The target, a SpoIIAA-like protein from Cytophagales: MKKEFKRPNGKEIYVTITFEKANDLVYVDWNGFLTVDQVKAGSEELLKIIKEVKCNKVLVDNRKVSGPWQAANEWYQTDWNPRAAKEGLSDMAVIMSDNIFTQLSLQGFTKATKGAYTVAIFNSEPDARKWLKEQVAVAK

The starting antibody Fv: VH: QVQLQQSGAELVKPGASVKLSCKASGYDIEDLNIQWVKQRPGQGLEWIGEIIPGLRYTNYNQKFKGKATLTVDTSSSTAYMQLSSLTSEDSAVYYCANRDDFITYWGQGTTLTVSS VL: DVVMTQTPLSLPVSLGDQASISCRSSQSLVHGDGINYLHWYLQKPGQSPKLLIYKASNRASGVPDRFSGSGSGTDFTLKISRVEAEDLGVYFCSQLFQLPITFGGGTKLEIK

Predicted structure:
């Protein structure tokens, strides 16, 4: 399953979400400058897919992200993270961007996510995927 | 306010390695984004790389990959930069600094002299 | 890499003169939020750099109002309305728009 979500202009994709059944993970590919509203909307679609496919592992690709989104971190902490953990999300790997604004946003995100599910940050996709494969699901 | 206290001047021989330290106070080092910058005499500033302890993440300027290694010891609130295979081109003042979306605070600098 | 070019390299002045320093970037530093991620630092003799102006035009805490920054996109200017002895040193512009962080070559403000 692969879903693409477009900016208001109807042409540019800001996030692609793919369930990799063979790898038992949901891959999230964010693109470009992201507004807080786009981060929230894309995260809601991610949560729908997690619930539908019942997957506990997410791989987030930030390599193509260029904008600051740390204003969403309070919403993640108080709203999205508790709901995602309840739906069974246990492990998230993030492939880091060279973009300074994404690094700052992720610093706040990791802090906001403590106690909800495990987040780990990587310089490379192979390392991120290896880490996710090694994680053991917590029984509910 | 964050304060960054760097280790003292170093005089080393070519081919050696050196480890420079940067001790943070006033803030939890886990909340910092530590930058390292090189300044040779009569030359500008060069960004070496960064360490983000809260993310367990390092990033290097391509020019310094293999030359510099950044680490942190959170229990002592100290960031480190190791420079390997030293040459005279490594003689410089090295700064650690903290940043948000701009560099907010700089350490006092450590002078490294590589002399045969 | 974003290349930062400062002019002049040396700026001799008399105390009380106006000073103007130019910084040009090889690409636009304006983000989608309309903010310019161009910053100015002053390094006084024997000291580390200190923040002077952030985001093109905002004075850092404690910086006198004789310092002003302007410009947008690729062209930026730092002005000192009346130079004082404590203003002498090397001025650097820097971009934190994308990594690697890059700096201008510096402008030495010195007495004629």
């Amino acid at each position: 399953m692969k879903k693409e979500f477009k900016r208001p202009n109807g042409k540019e994709i800001y996030v692609t979400i793919t369930f990799e059944k063979a790898n038992d993970l949901v891959y999230v590919d964010w693109n470009g400058f992201l507004t807080v509203d786009q981060v929230k909307a894309g995260s809601e679609e991610l949560l729908k897919i997690i619930k539908e496919v019942k997957c506990n592992k997410v791989l987030v690709d930030n390599r193509k992200v260029s904008g600051p989104w740390q204003a969403a971190n309070e919403w993640y902490q108080t709203d999205w993270n508790p709901r995602a953990a309840k739906e069974g999300l246990s492990d998230m790997a993030v492939i880091m961007s060279d973009n300074i604004f994404t690094q700052l946003s992720l610093q706040g995100f990791t802090k906001a996510t403590k106690g909800a599910y495990t987040v780990a940050i990587f310089n490379s996709e192979p390392d991120a995927r290896k880490w996710l494969k090694e994680q053991v699901a917590v029984a509910k | 306010q964050v304060q960054l206290q760097q280790s003292g001047a170093e005089l080393v021989k070519p081919g050696a390695s050196v480890k420079l330290s940067c001790k943070a106070s006033g803030y939890d080092i886990e909340d910092l984004n530590i930058q390292w910058v090189k300044q040779r005499p009569g030359q500008g500033l060069e960004w070496i790389g960064e360490i983000i302890p809260g993310l367990r993440y390092t990033n290097y300027n391509q020019k310094f990959k293999g030359k510099a290694t950044l680490t942190v010891d959170t229990s002592s609130s100290t960031a480190y930069m190791q420079l390997s295979s030293l040459t005279s081109e490594d003689s410089a003042v090295y700064y650690c600094a903290n940043r948000d979306d701009f560099i907010t605070y700089w350490g006092q600098g450590t002078t490294l002299t590589v002399s045969s | 890499d974003v290349v930062m070019t400062q002019t002049p390299l040396s700026l001799p002045v008399s105390l009380g003169d106006q000073a103007s320093i130019s910084c040009r970037s090889s690409q636009s530093l304006v983000h989608g939020d309309g903010i310019n991620y161009l910053h100015w630092y002053l390094q006084k003799p024997g000291q580390s750099p200190k923040l002077l102006i952030y985001k093109a035009s905002n004075r850092a805490s404690g910086v006198p109002d004789r310092f002003s920054g302007s410009g947008s996109g690729t062209d930026f200017t730092l002005k000192i309305s009346r130079v004082e002895a404590e203003d002498l040193g090397v001025y650097f512009c820097s971009q934190l728009f994308q990594l690697p962080i890059t700096f201008g070559g510096g402008t030495k403000l010195e007495i004629k």

The site centers on a helical stretch of the target, where hydrophobic I100, F101 and L104 lie among polar Q103, Q107, T110 and K111. Around it are strand residue I121 and loop residues including F33, S66, M96, D98, N99 and N123. Binder residues are marked VH or VL, and unmarked residues are the target's. Numbering is sequential along each chain.

All structures and binding outcomes here are computed predictions, not measurements. Each trial mutates the parent, the best design so far, and is compared with it.

What does VH E30→N + VH D31→Q + VH I52→L + VH Y57→M do? In CDR-H1, VH E30 grazes Q107, while VH D31 makes a backbone hydrogen bond to Q107 and a salt bridge with K111. In CDR-H2, VH I52 rests against Q103 and Q107, and VH Y57 against M96 and N123. The variant comes out behind in the prediction, with no reliable pose. Losing the charge or the ring may matter, but neither is isolated.

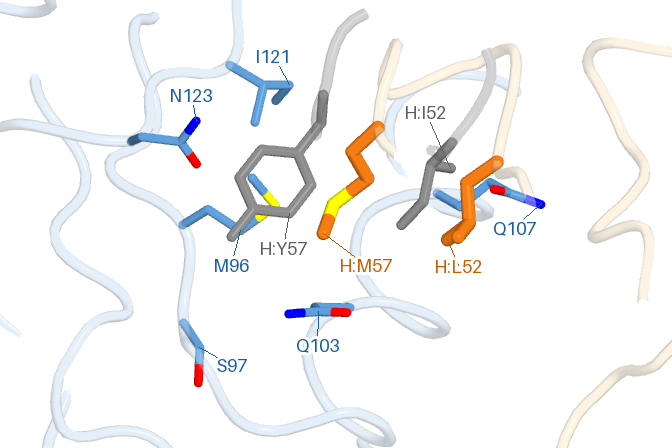
VH Y57→M and VH I52→L, with old side chains gray, new ones orange, and target residues including M96, Q103, Q107 and N123 blue. These views use one predicted model apiece and draw its polar contacts as dashes; a bond that most other predictions lack is treated as absent in the text.

How does VH L55→V fare? This CDR-H2 leucine nestles among L106, Q107, T110 and I121. Predicted affinity decreases, and the complex cannot be modelled confidently. Valine is still hydrophobic, but may be too short to reach both helix and strand.

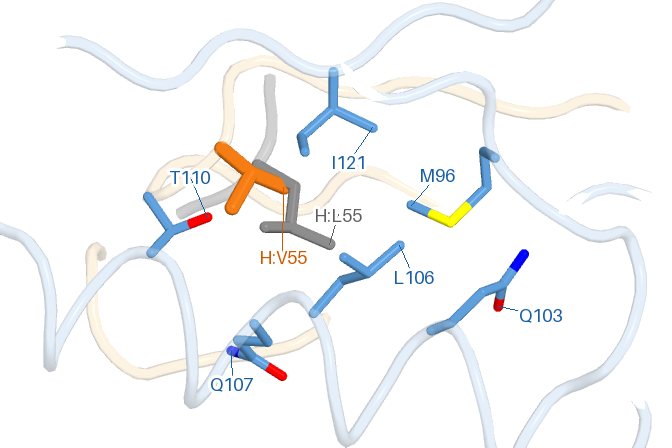
VH L55→V beside L106, Q107, T110 and I121.

What about VH L55→P, facing the same patch? It is predicted to impair binding, and the pose is uncertain. Proline has less reach than leucine and restricts the backbone, either of which could spoil the fit.

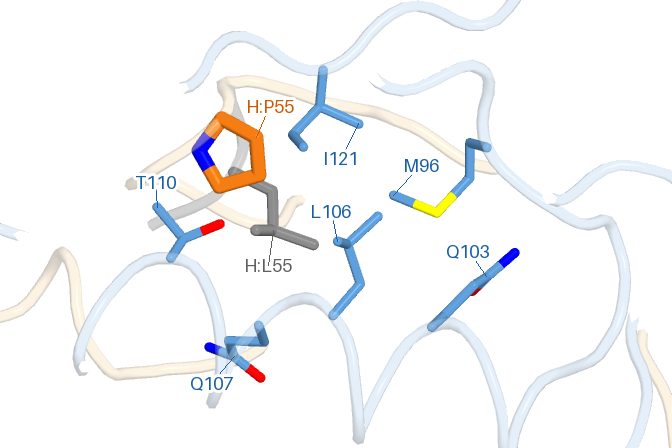
VH L55→P with L106, Q107, T110 and I121.

What happens when VH I52→Q puts an amide where isoleucine meets Q103 and Q107? The design falls behind in the prediction, without a dependable pose. Although both target glutamines have polar tips, their carbon stems may prefer a nonpolar neighbor.

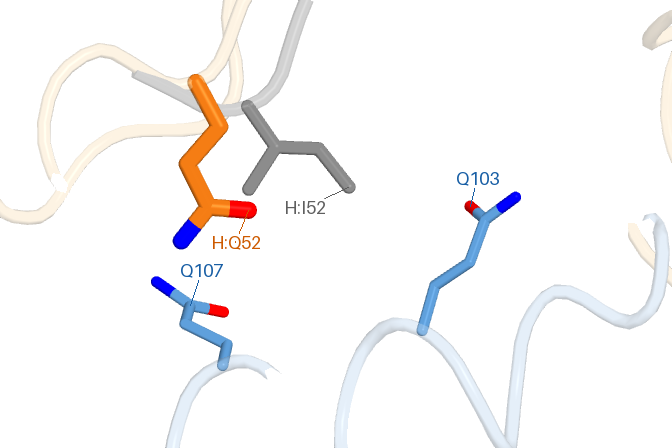
VH I52→Q next to Q103 and Q107.

Where does VH D31→I + VH L55→N + VH T58→S + VL H31→S lead? VH D31 pairs with K111, VH L55 spans helix and strand, and VH T58 brushes N123. In CDR-L1, VL H31 contacts F33, G67 and F101 and hydrogen-bonds to the S66 backbone. Predicted affinity drops, and no clear pose emerges. Giving up a charge, a hydrophobic side chain and a ring together plausibly weakens several parts of the interface.

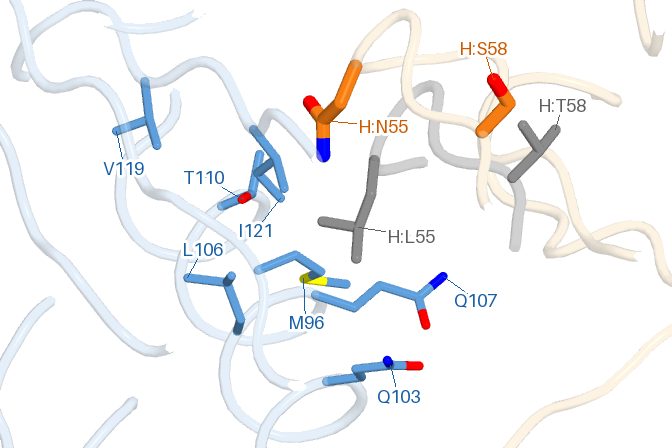
VH L55→N and VH T58→S, with L106, Q107, T110 and I121.

How does CDR-H3 respond to VH R99→G + VH D100→Y + VH D101→E? VH R99 lies against I100 and hydrogen-bonds to Q103. Both aspartates skim L104, and VH D100 also skims I100. The combination is predicted to impair binding, and its placement is unresolved. Glycine cannot replace arginine's side-chain contacts, though the other mutations may contribute.

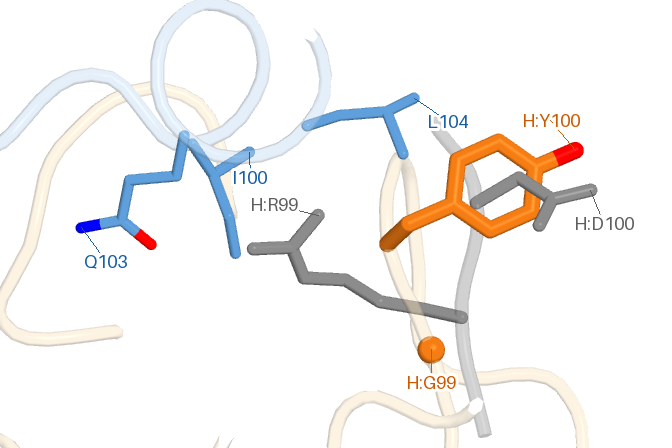
VH D100→Y and VH R99→G near I100, Q103 and L104.

What comes of VH L55→Y + VH T58→K + VH D100→S + VL L96→I? VH L55 sits by T110 and I121, VH T58 and VH D100 make only glancing contacts, and VL L96 in CDR-L3 leans on I100. This set comes out behind in the prediction and lacks a trustworthy pose. Tyrosine might be too bulky at VH position 55, but it is not tested alone.

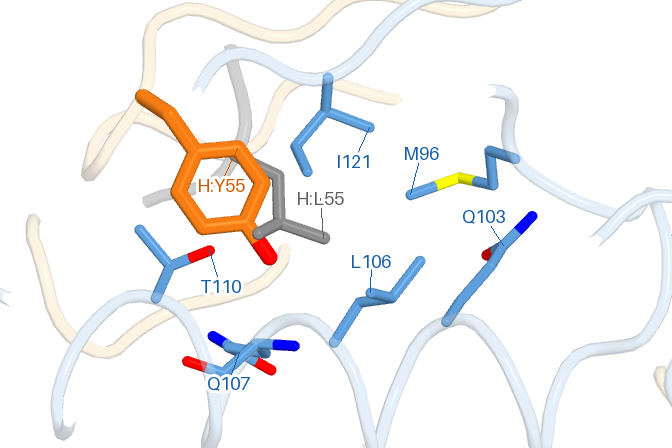
VH L55→Y among L106, Q107, T110 and I121.

What is the effect of VH R99→F, replacing the arginine that touches I100 and hydrogen-bonds to Q103? Predicted affinity increases greatly, and this variant becomes the parent. The ring gives up the hydrogen bond but contacts I100, F101 and L104, so fuller cover of this hydrophobic patch probably explains the gain. Elsewhere, VL F97 gains a backbone hydrogen bond to N99, while VL H31 loses its bond to S66.

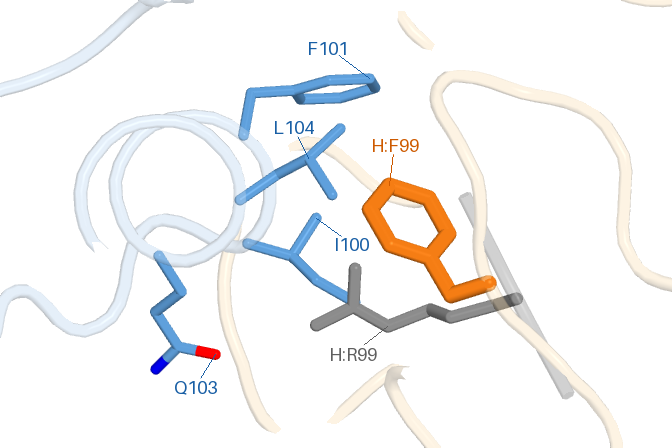
VH R99→F with I100, F101, Q103 and L104.

How does VH N33→T + VH L55→I + VL G32→I + VL L96→A compare with this parent? VH L55 rests on Q107, T110 and I121. The others touch lightly: VH N33 at Q107, VL G32 at F33, and VL L96 at I100 and F101. The variant lands far behind in the prediction, with no reliable pose. Side chains that branch near the backbone may strain these loops, particularly in place of glycine.

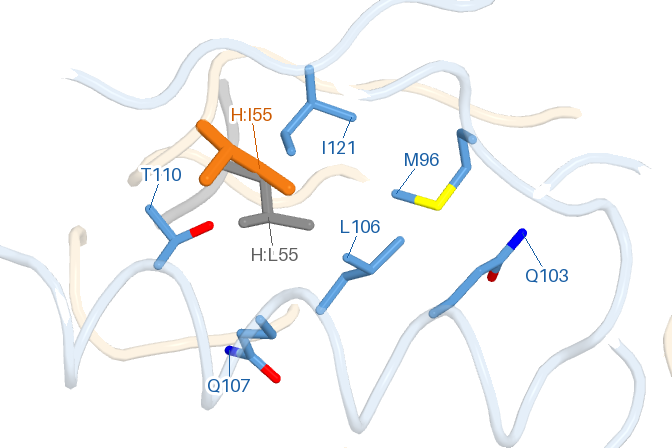
VH L55→I beside Q107, T110 and I121.

What does VH I52→L + VH G54→Q + VH F99→R bring? VH I52 contacts Q107, VH G54 just reaches T110, and VH F99 covers I100, F101 and L104. Predicted affinity decreases sharply, and the pose is uncertain. Undoing the favorable phenylalanine is a plausible cost, but its share cannot be separated from the CDR-H2 mutations.

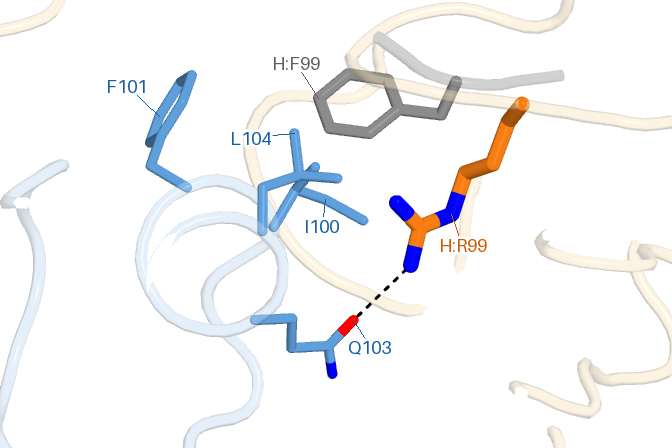
VH F99→R near I100, F101, Q103 and L104.

And what of VH D31→T + VH G54→Q + VH F99→R + VH F102→L? VH D31 bonds with Q107 and K111, VH G54 grazes T110, VH F99 covers the hydrophobic patch, and VH F102 has no lasting target contact. The combination is predicted to improve binding and becomes the parent.

VH Q54 hydrogen-bonds to T110 and to the backbone and side chain of Q107, and lies against K111. VH R99 again meets I100 and Q103, while VH T31 and VH L102 make no stable contact. Q107 loses its hydrogen bond with the VH L32 backbone but gains one with VH N33. VH D101 now meets F101, and VL F97 settles against N99. The new polar network may underlie the gain, yet the preceding trial shared VH G54→Q + VH F99→R, so the accompanying mutations evidently matter.

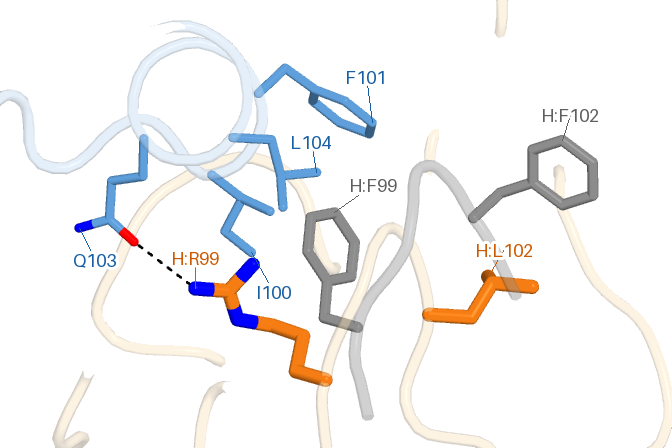
VH F99→R and VH F102→L, with I100, F101, Q103 and L104.

What follows from VL K55→I, at a CDR-L2 position with no persistent target contact? Predicted affinity falls steeply. Isoleucine does not engage the target either, but VL F97 loses its packing against S66, N99 and F101, while VL H31 picks up S66 and VL L96 picks up I100. An indirect shift of the VL loops is possible, though contacts at the mutated position explain nothing.

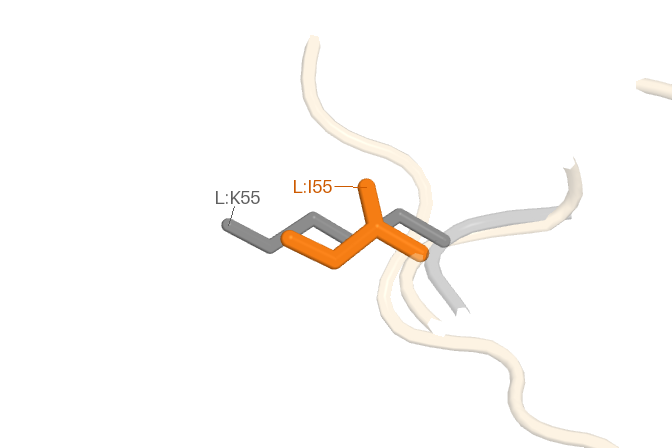
VL K55→I, with no target residue close enough to draw.

How does the design take VH Y57→R, where tyrosine lies across M96, I121 and N123? It comes out far behind in the prediction and cannot be placed with confidence. A flexible, charged side chain is probably a poor substitute for a flat ring on this uncharged surface.

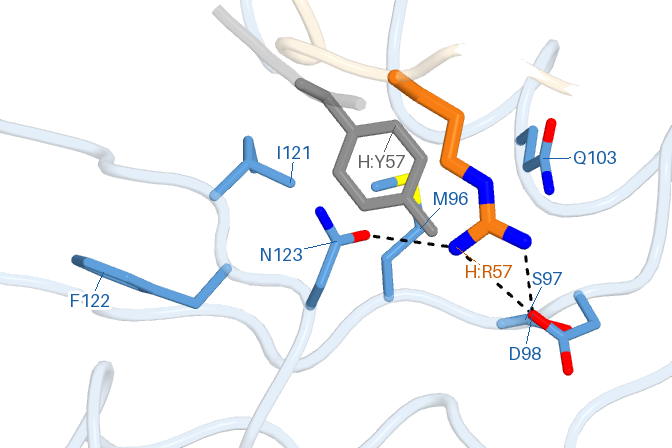
VH Y57→R near M96, D98, I121 and N123.

What results from VH I52→L + VH P53→H + VL H31→F? In the parent, VH I52 touches Q107, VH P53 has no regular target contact, and VL H31 rests on F33. Predicted affinity increases, making this the new parent. VH L52 contacts Q103 instead, VH H53 does not engage the target, and VL F31 stays on F33. A more hydrophobic ring may suit F33, and removing proline may let CDR-H2 adjust. No mutation earns sole credit, and VH I52→L also appeared in combinations that fell behind.

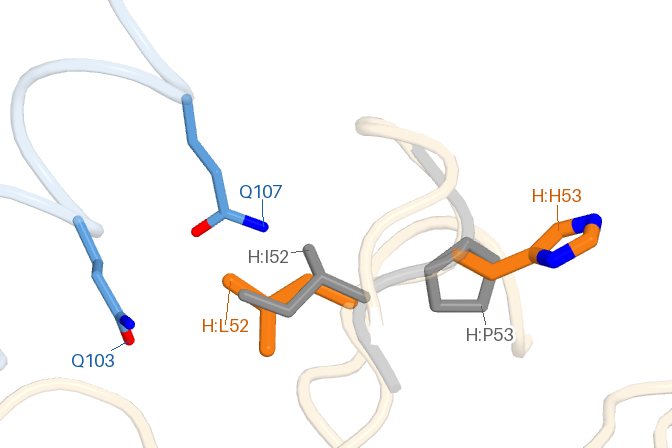
VH I52→L and VH P53→H, with Q103 and Q107.

Where does VH L52→W + VL F31→I + VL L96→M + VL F97→Y leave the design? VH L52 meets Q103, VL F31 meets F33, and VL L96 brushes I100 and F101. VL F97 fits against F33, S66, N99 and F101, with backbone hydrogen bonds to N99 and I100. These mutations are predicted to impair binding severely.

VH W52 moves onto L104 and Q107, VL I31 touches F33 and F101, and VL M96 remains marginal. VL Y97 keeps the backbone bonds but packs only against F101. Also lost are the hydrogen bonds from VH N33 to Q107 and VH N59 to D98, and the contact of VL D33 with F33. Added bulk may be unsettling both chains.

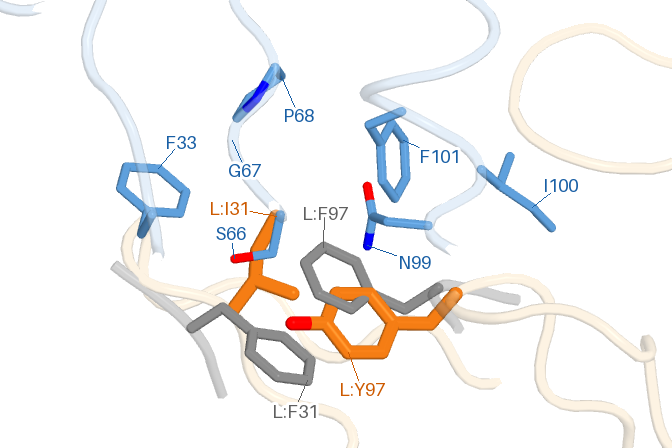
VL F97→Y and VL F31→I near F33, S66, N99 and F101.

What happens with VH L52→F + VH R99→K + VL G32→R + VL Y37→F? VH L52 lies on Q103, VH R99 engages I100 and Q103, VL G32 skims F33, and VL Y37 contacts F101. Predicted affinity decreases greatly, and no dependable pose results. Larger side chains at VH position 52 and VL position 32 could crowd the interface, and lysine may not reproduce arginine's hydrogen bond, but the causes remain entangled.

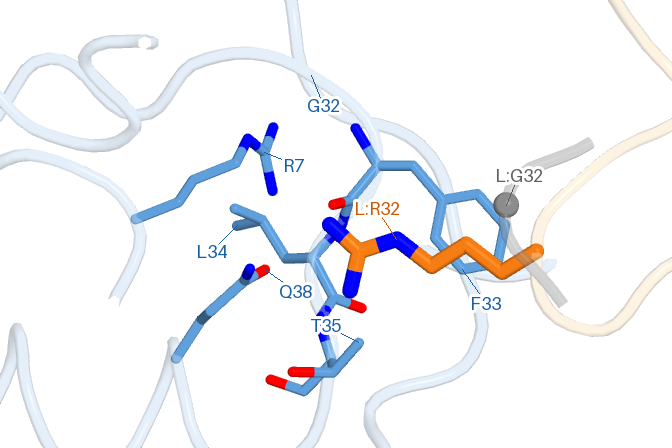
VL G32→R, with the variant laid onto the parent's pose, near target R7, F33, L34 and Q38.

The best design overall comes out far ahead of the start in the prediction. It carries VH D31→T + VH I52→L + VH P53→H + VH G54→Q + VH F102→L + VL H31→F, with VH position 99 back at its original arginine.

Its sequence: VH: QVQLQQSGAELVKPGASVKLSCKASGYDIETLNIQWVKQRPGQGLEWIGEILHQLRYTNYNQKFKGKATLTVDTSSSTAYMQLSSLTSEDSAVYYCANRDDLITYWGQGTTLTVSS VL: DVVMTQTPLSLPVSLGDQASISCRSSQSLVFGDGINYLHWYLQKPGQSPKLLIYKASNRASGVPDRFSGSGSGTDFTLKISRVEAEDLGVYFCSQLFQLPITFGGGTKLEIK

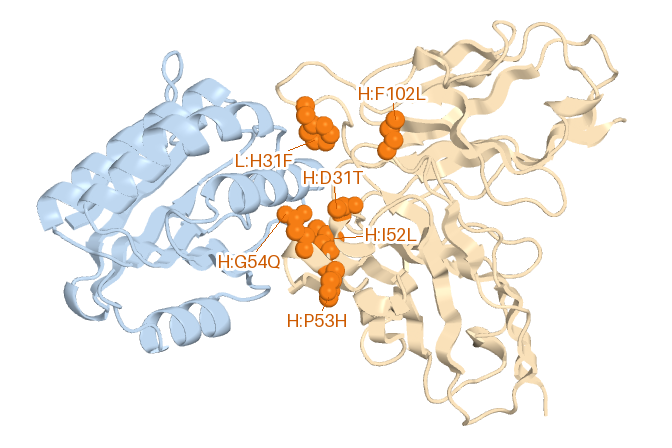
The whole final complex, with the target pale blue, the binder pale orange, and side chains that differ from the start as orange spheres.

Along the target's polar helical face, the predictions favor hydrogen-bonding side chains: VH N33 and VH Q54 for Q107, and VH E50 and VH R99 for Q103. Beside them they favor a medium aliphatic residue at VH position 52, leucine at VH position 55 against T110 and I121, and VH Y57 across M96, I121 and N123. At VH position 99, phenylalanine is strongly favored in the starting background, while arginine serves in the final combination. Both cover I100.

For the light chain, the predictions favor aromatic rings around F33 and F101, supplied by VL F31, VL Y37 and VL F97. Hydrophobic VL L99 and VL I101 meet I100, and the CDR-L3 backbone hydrogen-bonds to D98, N99 and I100.

The clearest things to avoid, each predicted to impair binding alone, are valine or proline at VH position 55, glutamine at VH position 52, arginine at VH position 57, and isoleucine in place of VL K55, even though that lysine does not engage the target. Large aromatics at VH position 52 also look unfavorable, though they appear only in combinations.